The starting design is an antibody Fv placed against a mostly helical surface of a tail assembly chaperone from Mycobacteriaceae.

Target: MAKTAGRFYEIRKQLGDKPYVLTEDISIPPMPLAAREQWRKISAESVTARYLQSVALADGKKPATVDYTSRVERALIGDQYEACKALFADDARAWDIFITELLEFNKVAGTTSESGDADSEGNDDGDATPA

Starting design: VH: EVQLVESGGGLIQPGGSLRLSCAASGLTFDDNPMSWVRQAPGKGLEWVSVIPDPDHIHYADSVKGRFTISRDNSKNTLYLQMNSLRAEDTAVYYCARDNYGLDSWGQGTLVTVSS VL: DIQMTQSPSSLSASVGDRVTITCQASQDVLYYLNWYQQKPGKAPKLLIYDAKRLQTGVPSRFSGSGSGTDFTFTISSLQPEDIATYYCQQSYELPFTFGQGTRLEIK

Backbone model:
Amino acid sequence: MAKTAGRFYEIRKQLGDKPYVLTEDISIPPMPLAAREQWRKISAESVTARYLQSVALADGKKPATVDYTSRVERALIGDQYEACKALFADDARAWDIFITELLEFNKVAGTTSESGDADSEGNDDGDATPA
Amino acid sequence: EVQLVESGGGLIQPGGSLRLSCAASGLTFDDNPMSWVRQAPGKGLEWVSVIPDPDHIHYADSVKGRFTISRDNSKNTLYLQMNSLRAEDTAVYYCARDNYGLDSWGQGTLVTVSS
Amino acid sequence: DIQMTQSPSSLSASVGDRVTITCQASQDVLYYLNWYQQKPGKAPKLLIYDAKRLQTGVPSRFSGSGSGTDFTFTISSLQPEDIATYYCQQSYELPFTFGQGTRLEIK
Repeated sequence: MAKTAGRFYEIRKQLGDKPYVLTEDISIPPMPLAAREQWRKISAESVTARYLQSVALADGKKPATVDYTSRVERALIGDQYEACKALFADDARAWDIFITELLEFNKVAGTTSESGDADSEGNDDGDATPA
Repeated sequence: EVQLVESGGGLIQPGGSLRLSCAASGLTFDDNPMSWVRQAPGKGLEWVSVIPDPDHIHYADSVKGRFTISRDNSKNTLYLQMNSLRAEDTAVYYCARDNYGLDSWGQGTLVTVSS
Repeated sequence: DIQMTQSPSSLSASVGDRVTITCQASQDVLYYLNWYQQKPGKAPKLLIYDAKRLQTGVPSRFSGSGSGTDFTFTISSLQPEDIATYYCQQSYELPFTFGQGTRLEIK
């Protein structure tokens, strides 16, 4: 009797449950829950740091310099980070595409961008859109 | 899946007060900055206020001293207390989460200030 | 406050056309420039952040370029569902101001 019954296994089956294959030697698994939580926390810290930079500049002060880009990318990619950086060393455009695809693979950005298209099918009666 | 829903809009006379709420479902409120953005009928977008954390709240000059932004992360809710309302405050008010841009928006709530 | 000026204010194009919208900041905003799409009666939707980075779930026909004060938003092949008003926004210095918008229509 296989331990593959239940909603958990149906969800994983629908997702395909396979890594993002970059090369025959480099595969990136979906982020585990702990890594996803870390990624969110670092991303929020990064965005807050941008606000603090804006305040410092408005006050004529020197903003703090912290490299959040590396930290966010490491959380997203995990153990394969250095291998990926080396592979893309010569093509920043390809790196940008890779990062975008990896975010979509983990379904993190798509699930956070639905507000503008959360409209119901043709019944805009104004209860959610006051204008 | 993140959804933001504003409430508390309505018709009010000049000088009146309203409190807007923005409730989130999903993982919207992590530690991300939250903003209010408004849009007067037929007009463009205007940033109103942001709360990155309690120590770094900022307001547009047009609302300073009249509006107060706050958040309750335990209730996953953002608030905007609007006092001394004026006709030029008439707009649809959106709450939004900032994650490298305003990446999640509510559907908006209309505030109409008219005598 | 940093002023954001979009050009053109409105634009009419055919399906399949390449569409370009520009945004000019009154001061240097480095790469802190976002692009939003707003369809009638709906909330805005983020398309591009940090001048050139495509938000997840956004079709690859959308792109952004530029830095400093001059920015460009491009739709490589216009689709019918792209009818909307487009806004740029700088996120370098508070208040994070928006451009006045560009209304895009299909001929």

Residues are numbered sequentially along each chain. All structures and effects on binding here are computed, so they are plausible estimates rather than measurements.

Target Tyr51 sits between the antibody chains, surrounded by heavy-chain Pro33, Val50, Pro52 and Asp98 and light-chain Leu94 and Phe96. Its neighbour, target Arg50, lies against heavy-chain Tyr100 and light-chain Tyr32 and forms a salt bridge with light-chain Asp50. Farther out, light-chain Lys52 and Arg53 pair with target Asp96, and heavy-chain Leu27 rests against target Arg40. This design is the first template, the running best on which each variant is built.

## Variant 1: heavy-chain L27A and P33G

With these two CDR-H1 swaps, the modelled interface deteriorates. In the template, Leu27 meets target Arg40, and Pro33 covers target Val47 and Tyr51. The variant cannot be placed reliably, so its contacts are unknown. Both swaps remove nonpolar surface, and glycine may also loosen a loop that proline holds stiff.

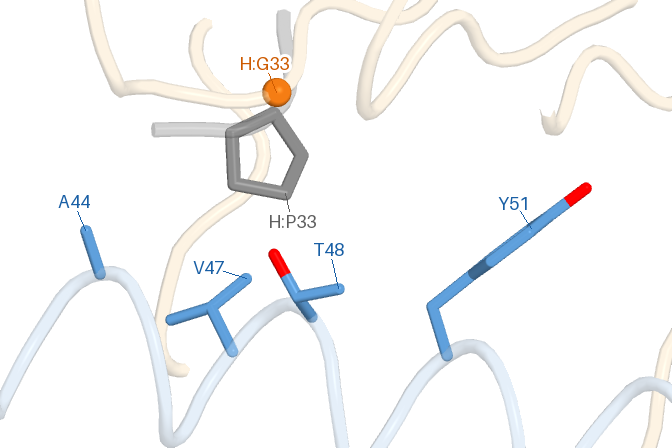
Heavy-chain P33G near target Val47 and Tyr51, with the old side chain gray, the new one orange and target residues blue. In every panel, a dashed line is a polar contact in that particular model; the discussion ignores those that don't recur across predictions.

## Variant 2: heavy-chain D103Y and S104N

This CDR-H3 pair is predicted to be strongly deleterious. Neither original residue holds a lasting contact with the target, and the new pose is uncertain, so contacts do not explain the loss. Larger side chains at the base of the loop might disturb its shape.

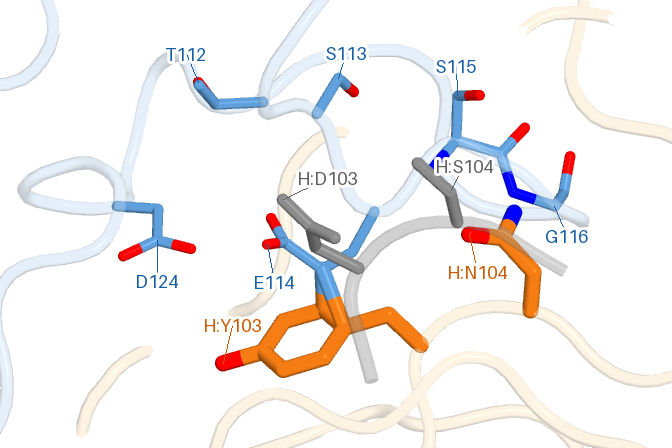
Heavy-chain D103Y and S104N, with target Thr112 through Gly116 and Asp124.

## Variant 3: heavy-chain P52F and R97S

The modelled interaction gets weaker. Pro52 in CDR-H2 lies against target Tyr51, while Arg97 in CDR-H3 has no consistent target partner. No dependable pose emerges for the variant. Phenylalanine may crowd the tyrosine, or losing the arginine may leave CDR-H3 less well supported.

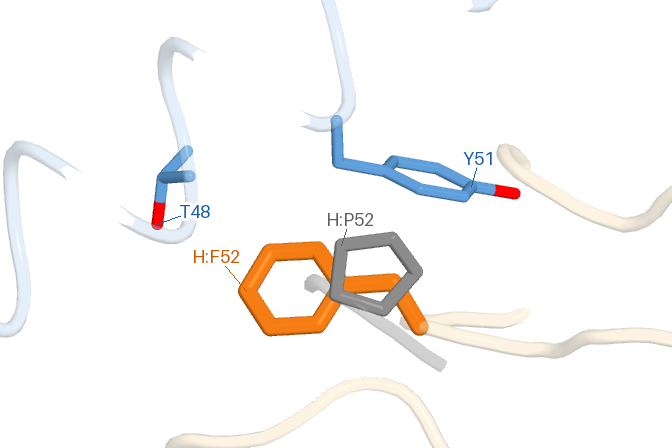
Heavy-chain P52F beside target Thr48 and Tyr51.

## Variant 4: light-chain Y31D and L54N

These swaps are predicted to be neutral, and the template stays. Tyr31 in CDR-L1 only grazes target Arg50, as Leu54 in CDR-L2 does target Thr100, and neither replacement keeps a steady contact. The Fv shifts, taking light-chain Tyr32 off target Arg50. Both swapped positions seem peripheral enough to accept polar residues.

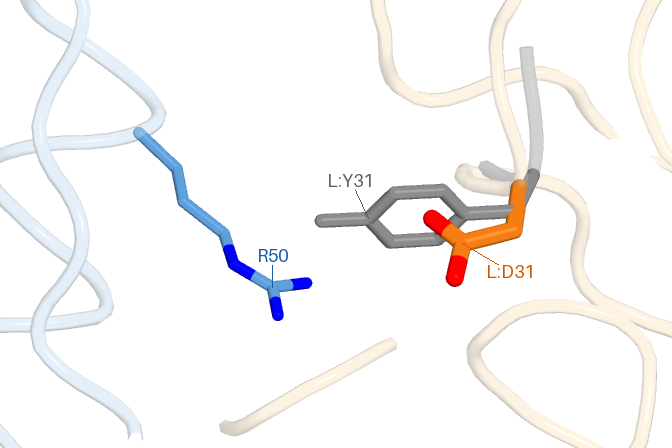
Light-chain Y31D with target Arg50.

## Variant 5: heavy-chain Y100Q and light-chain D50G

Here the modelled interface deteriorates. Tyr100 in CDR-H3 hydrogen-bonds to target Ser46 and lies across target Val47 and Arg50, while Asp50 in CDR-L2 balances that arginine's charge. The variant's placement is unresolved. Stripping both an aromatic neighbour and a counter-charge from the arginine is a likely cost, though the two effects cannot be separated.

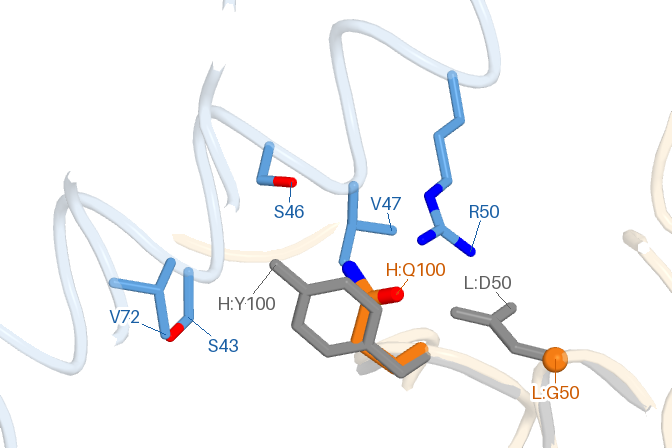
Heavy-chain Y100Q and light-chain D50G laid onto the template's pose, with target Ser46, Val47 and Arg50.

## Variant 6: light-chain D50F and L94W

The modelled interaction gets much weaker. Asp50 supplies the salt bridge to target Arg50, which phenylalanine cannot form. Leu94 in CDR-L3 fits against target Tyr51 and Ser54, with a backbone hydrogen bond to the serine. Tryptophan may be too large for that space, but there is no trustworthy pose to confirm it.

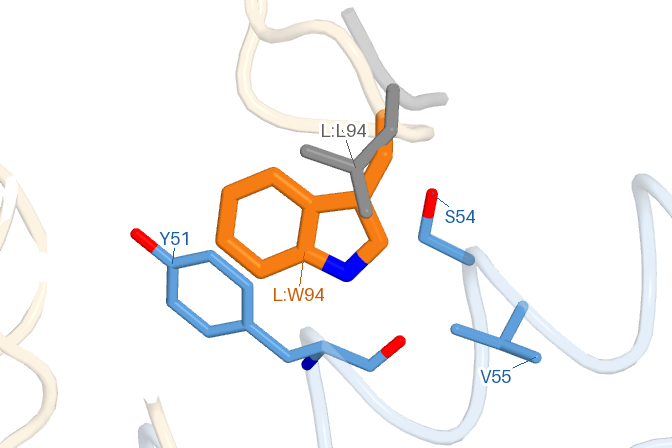
Light-chain L94W laid onto the template's pose, with target Tyr51, Ser54 and Val55.

## Variant 7: heavy-chain S35D and light-chain Y92H

The combination is predicted to be deleterious. Ser35 in CDR-H1 just reaches target Tyr51. Tyr92 in CDR-L3 leans on target Leu57 and makes a backbone hydrogen bond to target Ser54. The new contacts cannot be read with confidence. Aspartate may bury an unpaired charge, and histidine offers the leucine less nonpolar surface.

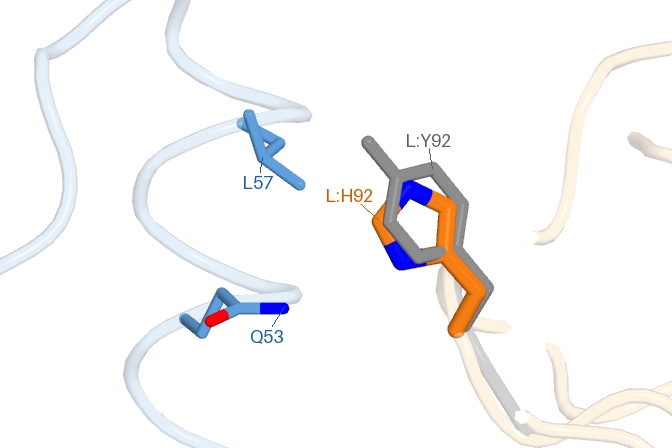
Light-chain Y92H laid onto the template's pose, with target Gln53 and Leu57.

## Variant 8: heavy-chain P33L and H58F

The modelled interaction holds about level, and neither swap is kept. Leu33 covers target Val47 and Tyr51 as proline does, while position 58 in CDR-H2 trades a faint contact with target Val55 for one with Tyr51. As the pose shifts, light-chain Leu94 gains target Val55 but loses its backbone hydrogen bond to target Ser54, and heavy-chain Asp98 leaves target Val47. The gains and losses may cancel.

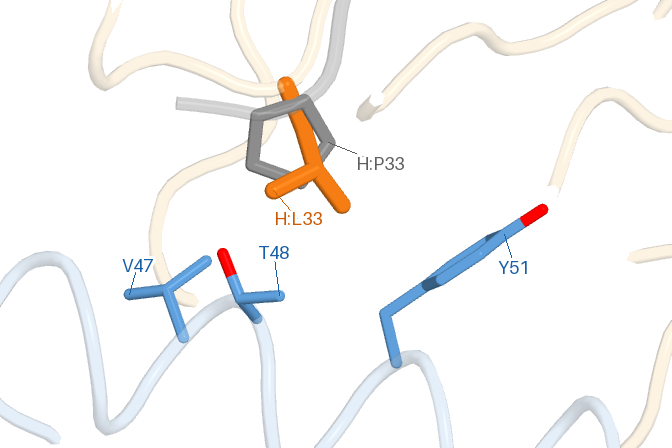
Heavy-chain P33L with target Val47, Thr48 and Tyr51, the old binder laid onto the new pose.

## Variant 9: light-chain D50V and L94F

The modelled interface deteriorates sharply, leaving no credible pose. Valine cannot replace the charge pairing of Asp50 with target Arg50, and phenylalanine puts a rigid ring where Leu94 meets target Tyr51 and Ser54. As in variant 6, lost charge, added bulk or both could be responsible.

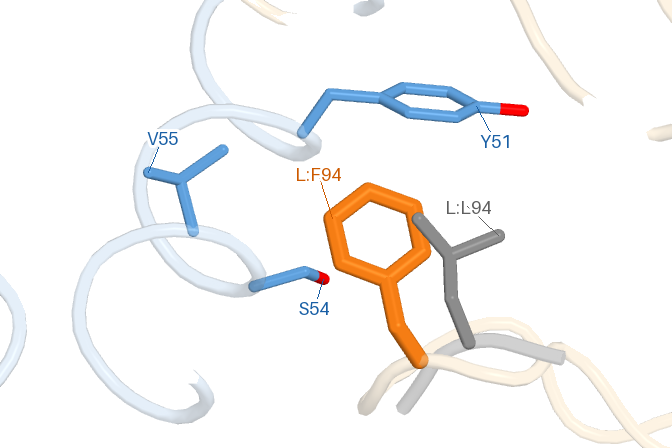
Light-chain L94F near target Tyr51, Ser54 and Val55.

## Variant 10: heavy-chain D53L and light-chain F96W

The predicted effect is neutral, so the template is unchanged. Leu53 in CDR-H2 settles against target Thr48, which aspartate hardly reaches. Trp96 in CDR-L3 keeps phenylalanine's contacts with target Tyr51 and Ser54 and adds a hydrogen bond to the tyrosine. A shift also brings light-chain Glu93 onto target Leu57. The contacts do not explain why these additions yield no net gain.

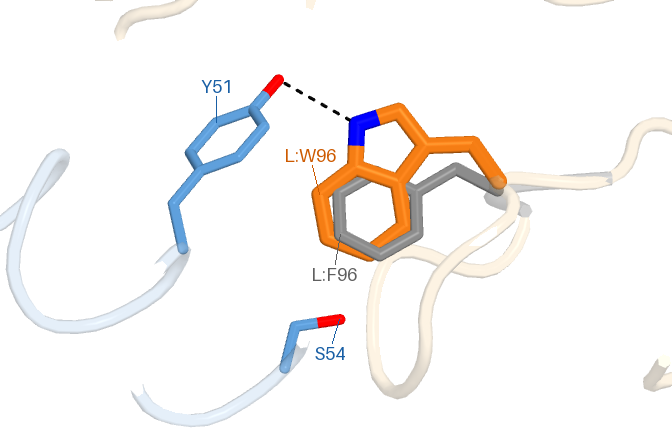
Light-chain F96W with target Tyr51 and Ser54, the old binder laid onto the new pose.

## Variant 11: heavy-chain P33L and light-chain K52R

The modelled interface improves, and this variant becomes the template. Leu33 retains target Val47 and Tyr51, and Arg52 in CDR-L2 retains the salt bridge to target Asp96. In the shifted pose, light-chain Tyr32 hydrogen-bonds to target Gln53, and light-chain Glu93 and Leu94 reach target Leu57 and Val55, respectively. The contacts that heavy-chain Asp98 and light-chain Leu94 lose in variant 8 are lost again.

Arginine's broad charged group may suit the aspartate better than lysine does. However, P33L has a different companion in the neutral variant 8, so neither swap is isolated.

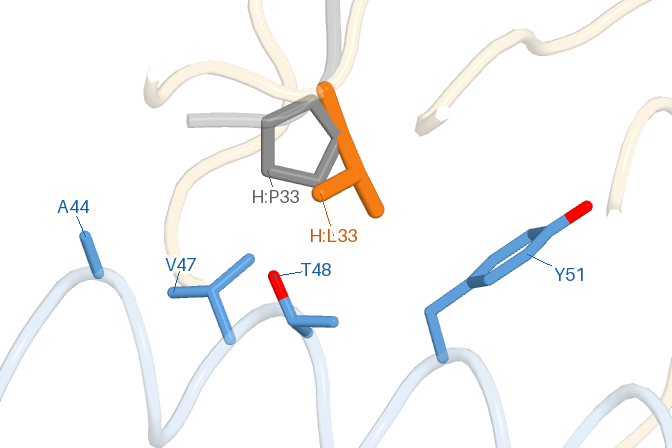
Heavy-chain P33L among target Ala44, Val47, Thr48 and Tyr51.

## Variant 12: heavy-chain D31E and N99S

This pair is predicted to be beneficial, and both swaps carry forward. Asp31 in CDR-H1 only brushes target Ala44, whereas Glu31 forms a salt bridge with target Arg40, plausibly because its extra methylene gives the needed reach. Position 99 in CDR-H3 stays in marginal contact with target Val47, though serine could act through loop shape. The pose moves, and light-chain Phe96 comes off target Tyr51.

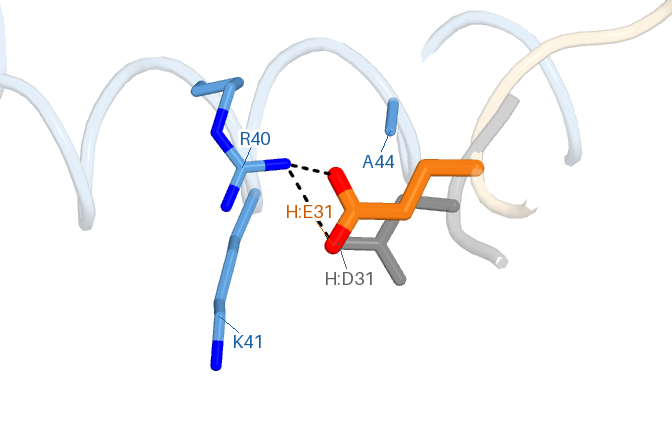
Heavy-chain D31E with target Arg40, Lys41 and Ala44.

## Variant 13: heavy-chain E31Y and H58I

With these swaps, the modelled interaction gets far weaker. In the current template, Glu31 pairs with target Arg40, and His58 hydrogen-bonds to target Tyr51 while resting on target Val55. The variant has no reliable placement. Tyrosine lacks the charge and isoleucine lacks a hydrogen-bonding side chain, and either loss could matter.

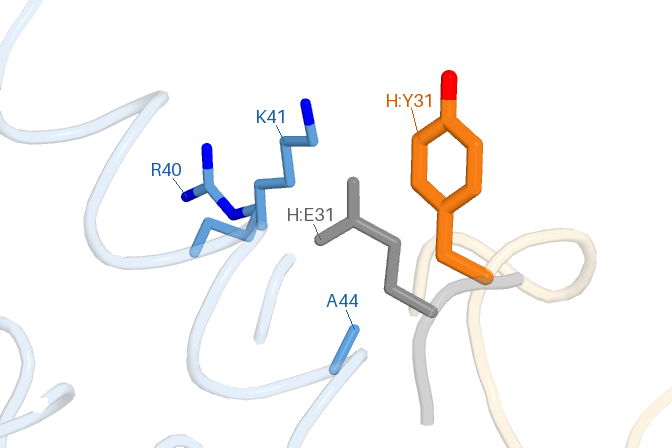
Heavy-chain E31Y with target Arg40, Lys41 and Ala44.

## Variant 14: heavy-chain E31D and light-chain E93R

The modelled interface is about as good as before, and the template stays. Asp31 gives up the bridge to target Arg40 and again just skims target Ala44. In CDR-L3, Glu93 touches target Leu57 and Ala58, while Arg93 keeps only the leucine. With the pose shifted, light-chain Tyr92 meets target Gln53 and regains its backbone hydrogen bond to target Ser54, and light-chain Phe96 returns to target Tyr51. These gains may offset the missing bridge.

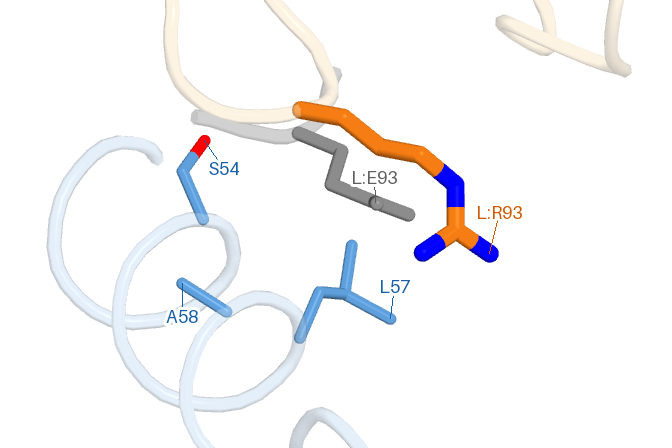
Light-chain E93R near target Ser54, Leu57 and Ala58.

## Variant 15: light-chain R53K and E93R

The modelled interaction gets stronger, and both swaps enter the template. The local contacts do not explain this. Arg53 in CDR-L2 forms salt bridges with target Glu73 and Asp96, whereas Lys53 scarcely reaches the aspartate, and Arg93 again keeps target Leu57 but not Ala58.

As in variant 14, the pose shifts, restoring the backbone hydrogen bond of light-chain Tyr92 to target Ser54 and the contact of light-chain Phe96 with target Tyr51. The shared E93R swap may therefore help seat CDR-L3, this time with heavy-chain Glu31 still present.

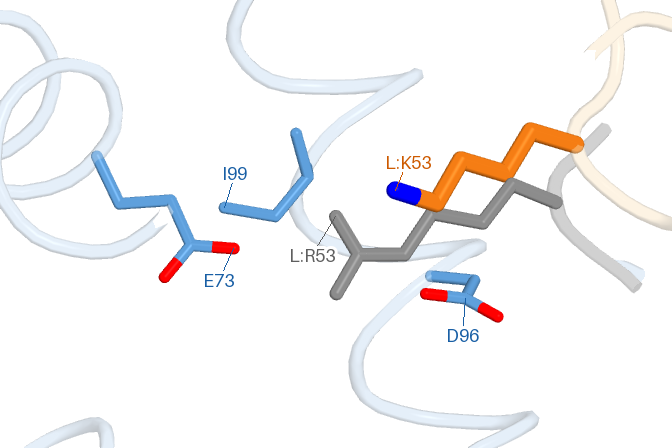
Light-chain R53K with target Glu73, Asp96 and Ile99.

## Variant 16: heavy-chain D30E and P52L

These swaps are predicted to be neutral and are not adopted. Position 30 in CDR-H1 makes no persistent contact with either acid in place, and Leu52 lies against target Tyr51 as proline does. Leucine appears tolerated, although the Fv takes a different pose, which limits the comparison.

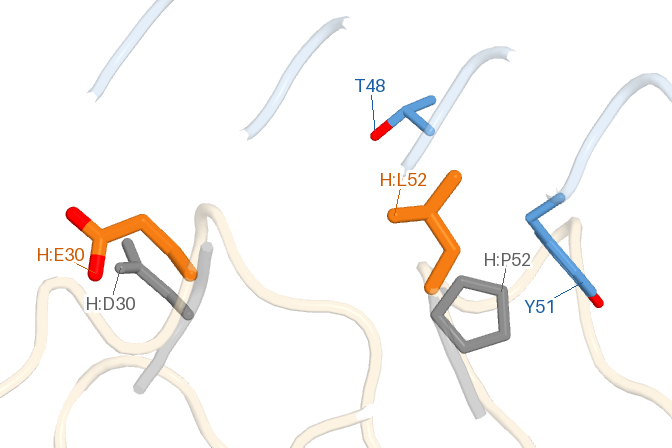
Heavy-chain P52L and D30E, with target Thr48 and Tyr51.

## The resulting design

The best design is variant 15, carrying heavy-chain D31E, P33L and N99S and light-chain K52R, R53K and E93R. Its modelled interface is far better than that of the starting design, though it is predicted with only moderate confidence.

Final design: VH: EVQLVESGGGLIQPGGSLRLSCAASGLTFDENLMSWVRQAPGKGLEWVSVIPDPDHIHYADSVKGRFTISRDNSKNTLYLQMNSLRAEDTAVYYCARDSYGLDSWGQGTLVTVSS VL: DIQMTQSPSSLSASVGDRVTITCQASQDVLYYLNWYQQKPGKAPKLLIYDARKLQTGVPSRFSGSGSGTDFTFTISSLQPEDIATYYCQQSYRLPFTFGQGTRLEIK

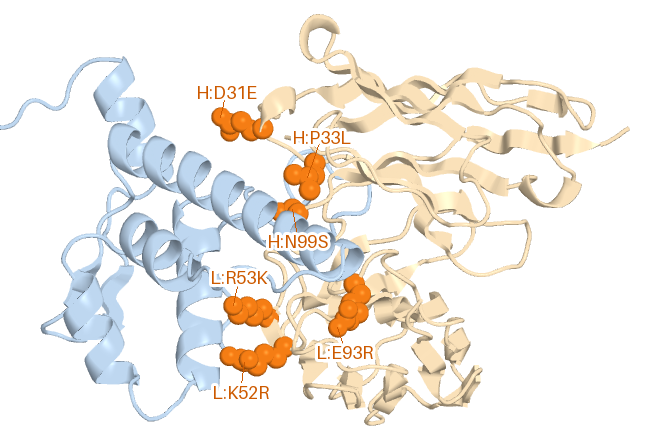
The whole final complex, with the target pale blue, the binder pale orange and side chains that differ from the start as orange spheres.

## What this target wants

The predictions favor a largely nonpolar cradle for target Tyr51, formed by heavy-chain Leu33, Val50 and Pro52 and light-chain Leu94 and Phe96. Leucine appears acceptable at heavy-chain 52, as does tryptophan at light-chain 96. Light-chain Tyr92 and Arg93 extend the interface along the helix to target Leu57.

Around this core, they favor complementary charges with enough reach: light-chain Asp50 for target Arg50, heavy-chain Glu31 for target Arg40, and light-chain Arg52 for target Asp96. Tyrosines at heavy-chain 100 and light-chain 32 flank target Arg50 and hydrogen-bond to nearby residues.

Because every swap comes with a partner, the cautions apply to combinations. The predictions argue against replacing light-chain Asp50 while also removing heavy-chain Tyr100 or putting an aromatic ring at light-chain 94. On the heavy chain, they disfavor variants that trim positions 27 and 33, enlarge 103 and 104, or include Asp35, Phe52, or Tyr31 with Ile58. Added contacts alone do not ensure a predicted gain, so each swap is best judged by how the whole Fv settles on the target.